Scientist: The surface this nanobody covers is a helical, arginine-rich patch on an ANR family transcriptional regulator from Serratia.

The target sequence is: MKKEWDHSDSGEVSAALQVLLTQPTQREQYQALSRSAAILERGKNYVAASQQWLAASSLATASVDRHWCEARAHLCDRRVGLSDNTK

The starting binder is: EVQLLESGGGEVQPGGSLRLSCAASGFTFSDYDMSWYRQAPGKQREWVSVIDTEGITAYAESVKGRFTISRDNAKNTLYLQMSSLRAEDTAVYYCARTELNDDGSGVTSWGQGTLVTVKP

Co-folded model of the target and the binder:
């Protein structure tokens, strides 16, 4: 017996398939988060950039990329600490 | 062409010190963030430290307080001062040119590496 979907529901199945087809892969999610983090860092929003770098780190599949994101997060944190400690 | 040439590796006893250097050429050194990475036998390459174009530094937790990264832009040279060395610091150390870019890849060039051995 084959599994077949009811044609009266095909719009809902098509919408669900379209959502699945448009969902980013882990690699695509990593790239979006790391791009966003870089934009925030260039704009000197170091608190938000650090958080975004750590989020990107958790999605990295390669050890080198994970460590790169952690390094950037640490740099952003240094910048926050230096700003807050201007006396 | 970009060249990164590491030197200063060698054998040391636990608790000892070494200073690594990385001579850079083929690019405007002062325009790039510079990093040290290391790779122990049988392990993945890991980040050690970074210094940005304004001299702000960061370190992996495993080396914080023991290693100091610095740069001399007039000499196009990156340094890593290592002290209180431990057996787990044994690795090939790589100089890396890094940059903040939009594609999620940070390391744009690697050196050939210099071996640091902390003998038991």

Numbering runs sequentially along each chain, not by an antibody scheme. What kind of evidence is there?

Colleague: All structures and binding outcomes here are computed predictions, not measurements. Each variant is built on, and compared with, the best design so far, the incumbent.

Scientist: What happens with the binder mutations A58->W in CDR2 and G104->V in CDR3?

Colleague: The modelled interface deteriorates. A58 sits against target H74 and L75, and G104 makes a backbone hydrogen bond to target Y30. The variant has no reliable placement, so crowding by either larger residue is only a guess.

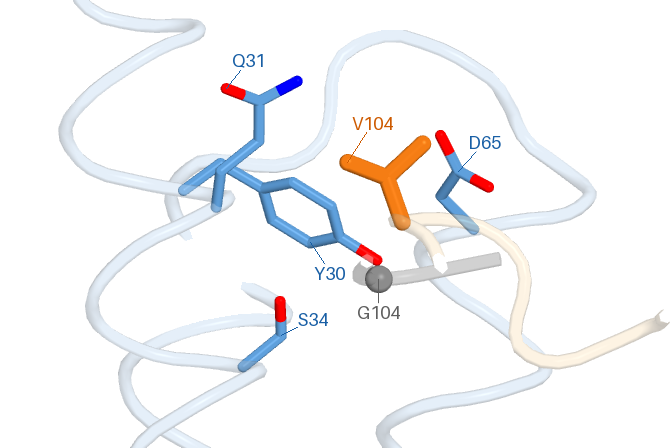
Binder G104->V near target Y30, Q31, S34 and D65, with the old side chain gray, the new one orange and target residues blue. Each close-up shows one of several predicted models, with close polar atoms joined by dashes; the description keeps to bonds found in a majority of the models.

Scientist: And D33->Q in CDR1 with V50->L in CDR2?

Colleague: With this pair the modelled interface deteriorates. D33 forms a salt bridge with target R72, while V50 rests on target L75. Neutral glutamine cannot keep that charge pairing, a plausible cost, but the new pose is uncertain and leucine may contribute.

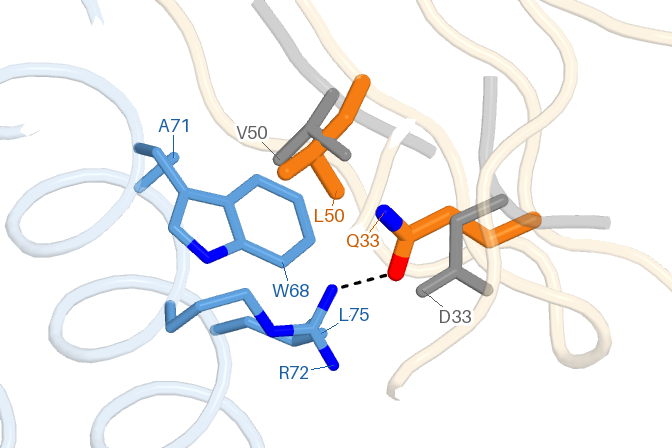
Binder D33->Q and V50->L beside target W68, A71, R72 and L75.

Scientist: What about D103->N and G106->A, both in CDR3?

Colleague: Again the modelled interface deteriorates. D103 only grazes target Q31, and G106 target W68. Such faint contacts don't explain why the variant lacks a dependable pose.

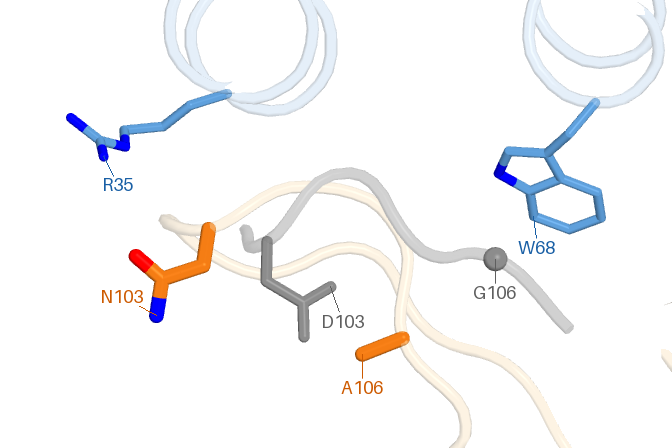
Binder D103->N and G106->A with target R35 and W68.

Scientist: How does D33->R with V50->T fare?

Colleague: The modelled interface deteriorates sharply, leaving no trustworthy pose. Arginine puts a positive charge where aspartate pairs with target R72, and threonine brings polarity beside target L75. Either mismatch could be responsible.

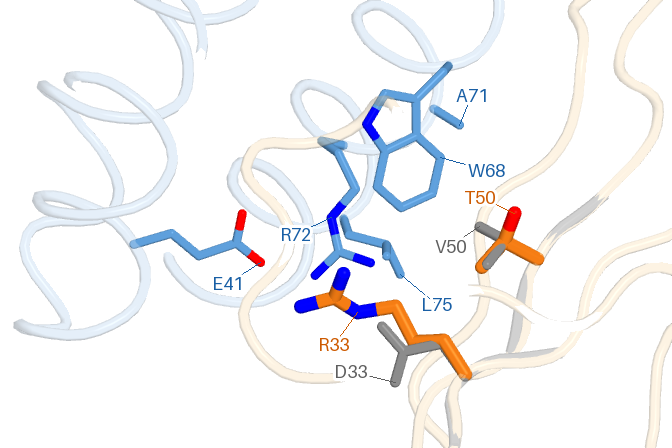
Binder D33->R and V50->T, laid onto the incumbent's pose, with target E41, W68, A71, R72 and L75.

Scientist: Suppose CDR3 takes T98->S and S105->T?

Colleague: The modelled interface improves, and both mutations join the incumbent. T98 packs against target W68, whereas S98 just brushes it. S105 skims the same ring, and T105 has no consistent contact. These lighter contacts don't explain the gain, and neither mutation can be credited alone.

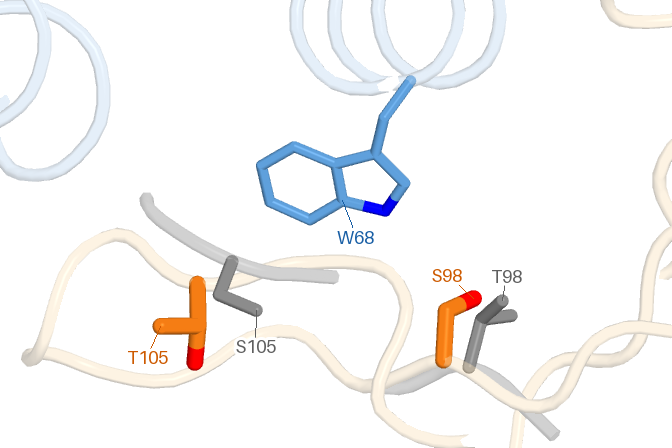
Binder T98->S and S105->T around target W68.

Scientist: What of N101->G and G106->L in that loop?

Colleague: There the modelled interface deteriorates badly. N101 lightly touches target A38 and R42, and G106 target W68, but the variant cannot be placed confidently. Adding one flexible glycine and removing another may alter the loop's shape.

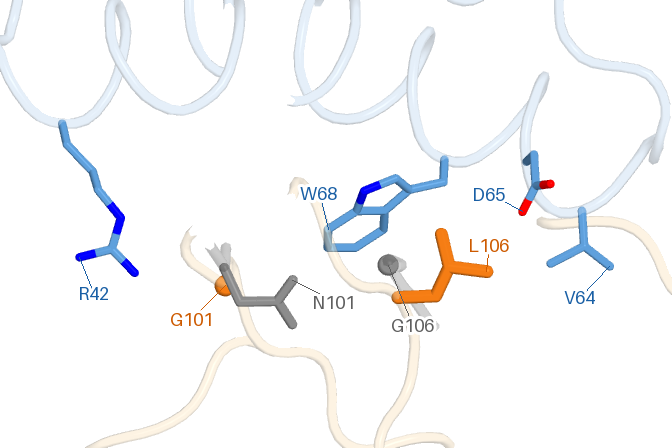
Binder N101->G and G106->L with target R42, V64, D65 and W68.

Scientist: And V107->L alone, also in CDR3?

Colleague: It improves the modelled interface and is carried forward. Valine grazes target W68, and the longer leucine also reaches target V64, lightly. Binder G104 gains a backbone hydrogen bond to target W68, while binder D102 loses one to target R35, so the benefit may come from the loop resettling.

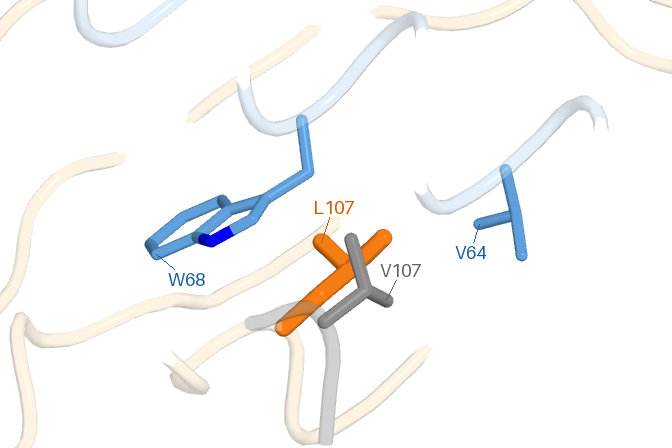
Binder V107->L beside target V64 and W68.

Scientist: What does L100->Y do in CDR3?

Colleague: The modelled interface deteriorates greatly. L100 nestles against target A38, E41 and W53, with a backbone hydrogen bond to R42. Tyrosine instead meets target A38, W68 and R72. In the binder's framework, Q44 loses target S63, E46 loses target H67, and W47 loses its backbone hydrogen bond to H67. The larger ring may be shifting the whole binder.

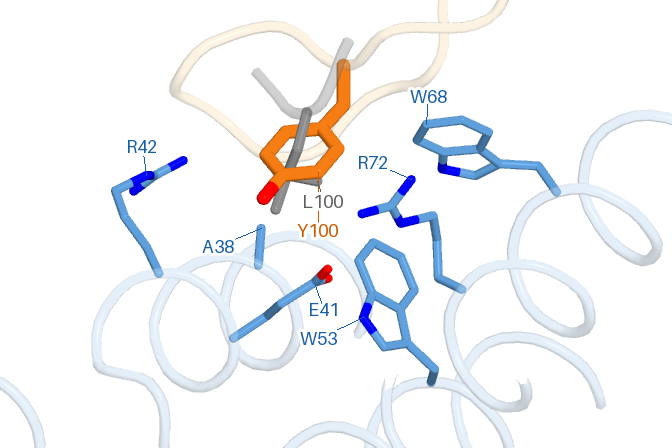
Binder L100->Y among target A38, E41, R42, W53, W68 and R72.

Scientist: How about E54->Q in CDR2 with D103->L in CDR3?

Colleague: A large deterioration of the modelled interface follows. E54 has a salt bridge to target R79, while Q54 finds no stable partner. D103 skims target S34 and R35, and L103 only R35. The lost charge pair seems the likelier cause, though it isn't isolated.

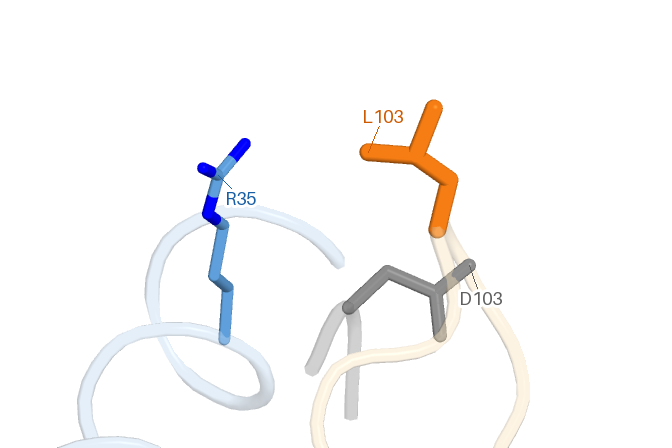
Binder D103->L next to target R35.

Scientist: And L100->H?

Colleague: The modelled interface deteriorates steeply. Histidine keeps none of leucine's contacts steadily. Binder E46 also leaves target H67, and binder G104 loses its bond to target W68. A polar ring seems a poor substitute for a branched hydrocarbon here.

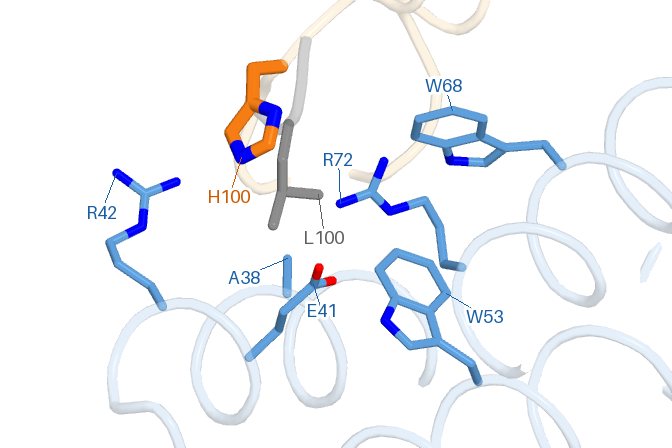
Binder L100->H with target A38, E41, R42, W53, W68 and R72.

Scientist: What comes of V50->I in CDR2 and D102->Y in CDR3?

Colleague: Together they improve the modelled interface, giving a new incumbent. Isoleucine, one carbon larger, retains target L75 and adds A71. Tyrosine trades aspartate's salt bridge with target R42 for a hydrogen bond and packing, and binder L100 now presses on R42 too. A snugger fit may explain the gain, through either mutation or both.

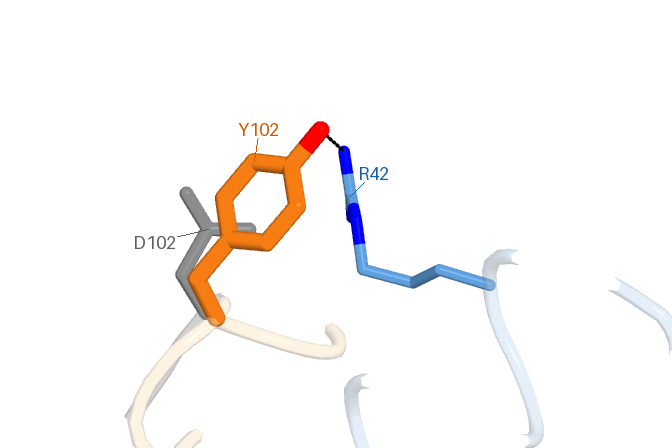
Binder D102->Y beside target R42.

Scientist: What about E54->Y with L100->K?

Colleague: The modelled interface deteriorates severely. Neither new residue holds a contact, so the bridge to target R79 and leucine's packing both vanish. Binder Y102 moves from target R42 to A38 and R72, and binder G104 loses its bond to target W68. Removing an acid and adding a base probably both suit this arginine-rich surface poorly.

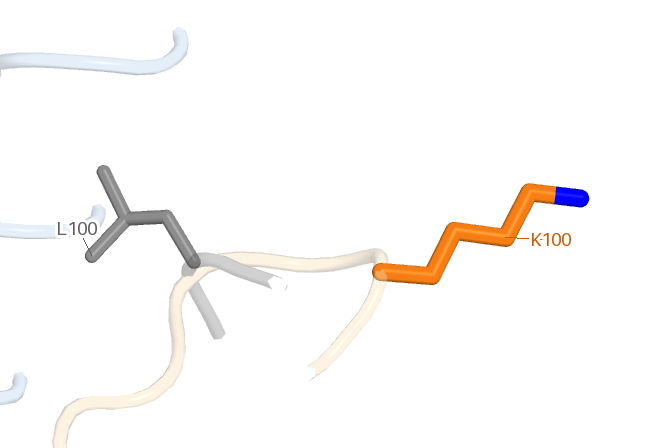
Binder L100->K, with the old binder laid onto the new pose and no target residue close enough to draw.

Scientist: And D52->A in CDR2 with G104->Y?

Colleague: Here the modelled interface deteriorates markedly. A52 keeps aspartate's contact with target L75 but not its salt bridge to R79. Y104 gives up the backbone bond to target W68 and merely grazes R27, while binder Y102 loses its hydrogen bond to target R42. Lost charge and added bulk are both plausible causes.

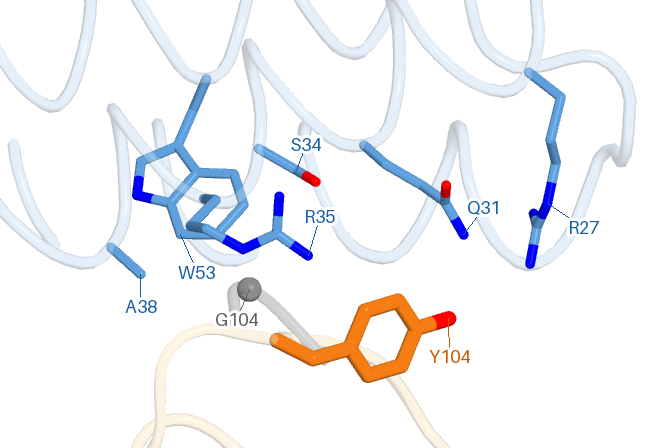
Binder G104->Y near target R27, Q31, S34, R35, A38 and W53.

Scientist: How does L100->W fare?

Colleague: The modelled interface deteriorates by a wide margin. Tryptophan still meets target A38, E41 and R42, but loses W53 and the backbone bond to R42. Binder Y102 lets go of target R42, and binder D52 of target L75. Hydrophobicity alone appears insufficient without the shape to match.

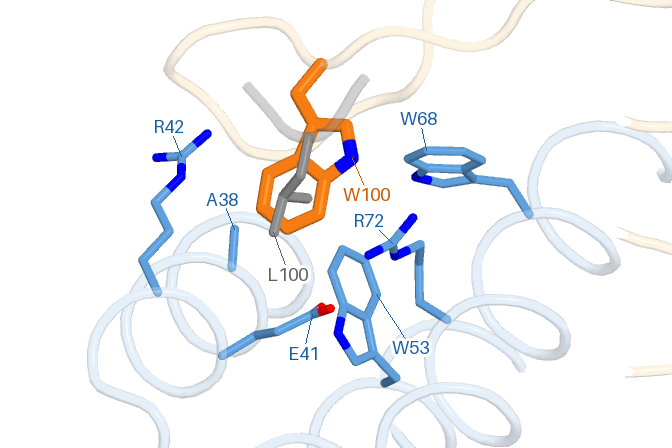
Binder L100->W among target A38, E41, R42, W53, W68 and R72.

Scientist: And D33->S by itself?

Colleague: The modelled interface deteriorates heavily. The salt bridge with target R72 dwindles to a faint touch, and binder D52 comes off target L75. This single mutation suggests the negative charge matters, consistent with the glutamine and arginine variants.

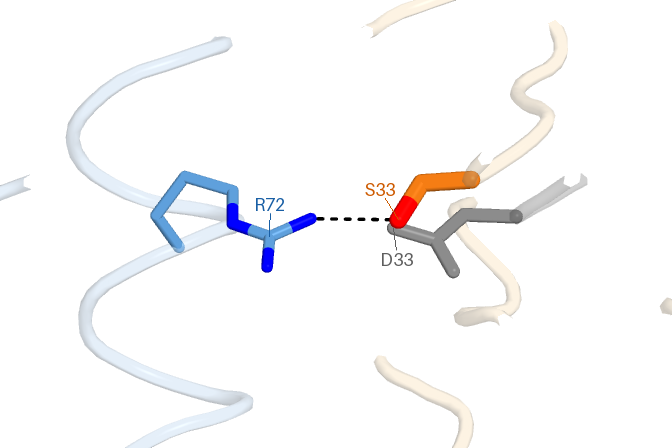
Binder D33->S beside target R72.

Scientist: What happens with D52->Y and I56->L in CDR2?

Colleague: The modelled interface deteriorates drastically. D52 touches target L75 and pairs with R79, while I56 lies against target L75, R78, R79 and L82. Losing the acid or changing the branching could disturb this cluster, but there is no reliable pose to tell.

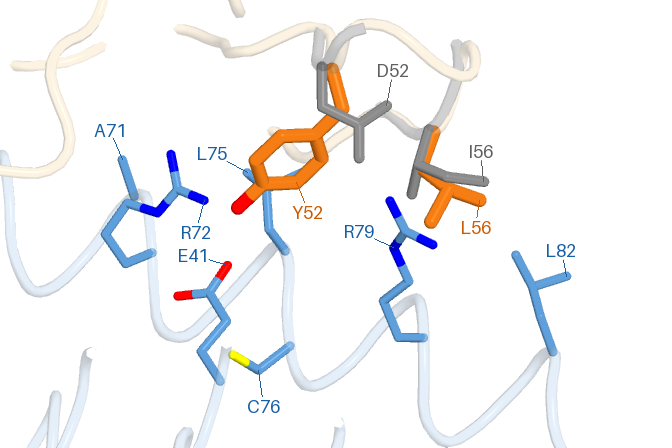
Binder D52->Y and I56->L, laid onto the incumbent's pose, with target residues including R72, L75, R79 and L82.

Scientist: Which design is best overall?

Colleague: The one carrying V50->I, T98->S, D102->Y, S105->T and V107->L. Its modelled interface improves greatly on the start, though the prediction is only moderately confident.

Its sequence is: EVQLLESGGGEVQPGGSLRLSCAASGFTFSDYDMSWYRQAPGKQREWVSIIDTEGITAYAESVKGRFTISRDNAKNTLYLQMSSLRAEDTAVYYCARSELNYDGTGLTSWGQGTLVTVKP

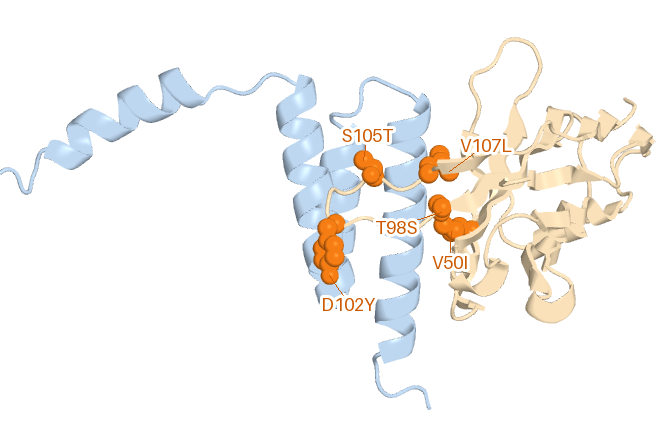
The whole final complex, target pale blue and binder pale orange, with side chains that differ from the start as orange spheres.

Scientist: So what does this target want from a binder?

Colleague: The predictions favor acids at binder D33, facing target R72, and at D52 and E54, facing target R79, although only D33 is changed in isolation. Not every arginine needs an acid, since target R42 accepts binder Y102.

They also favor branched hydrophobic side chains: binder L100 against target A38, E41, R42 and W53, and binder I50 and I56 around target L75. In the final model, binder S98 and L107 lie against target W68, which also takes a backbone hydrogen bond from binder G104. Framework W47 covers target H67, A71 and H74.

What they disfavor is removing those three acids or replacing L100 with a ring. Judging from paired mutations only, it also seems best to avoid lysine at binder position 100 and larger residues at A58, G104 and G106.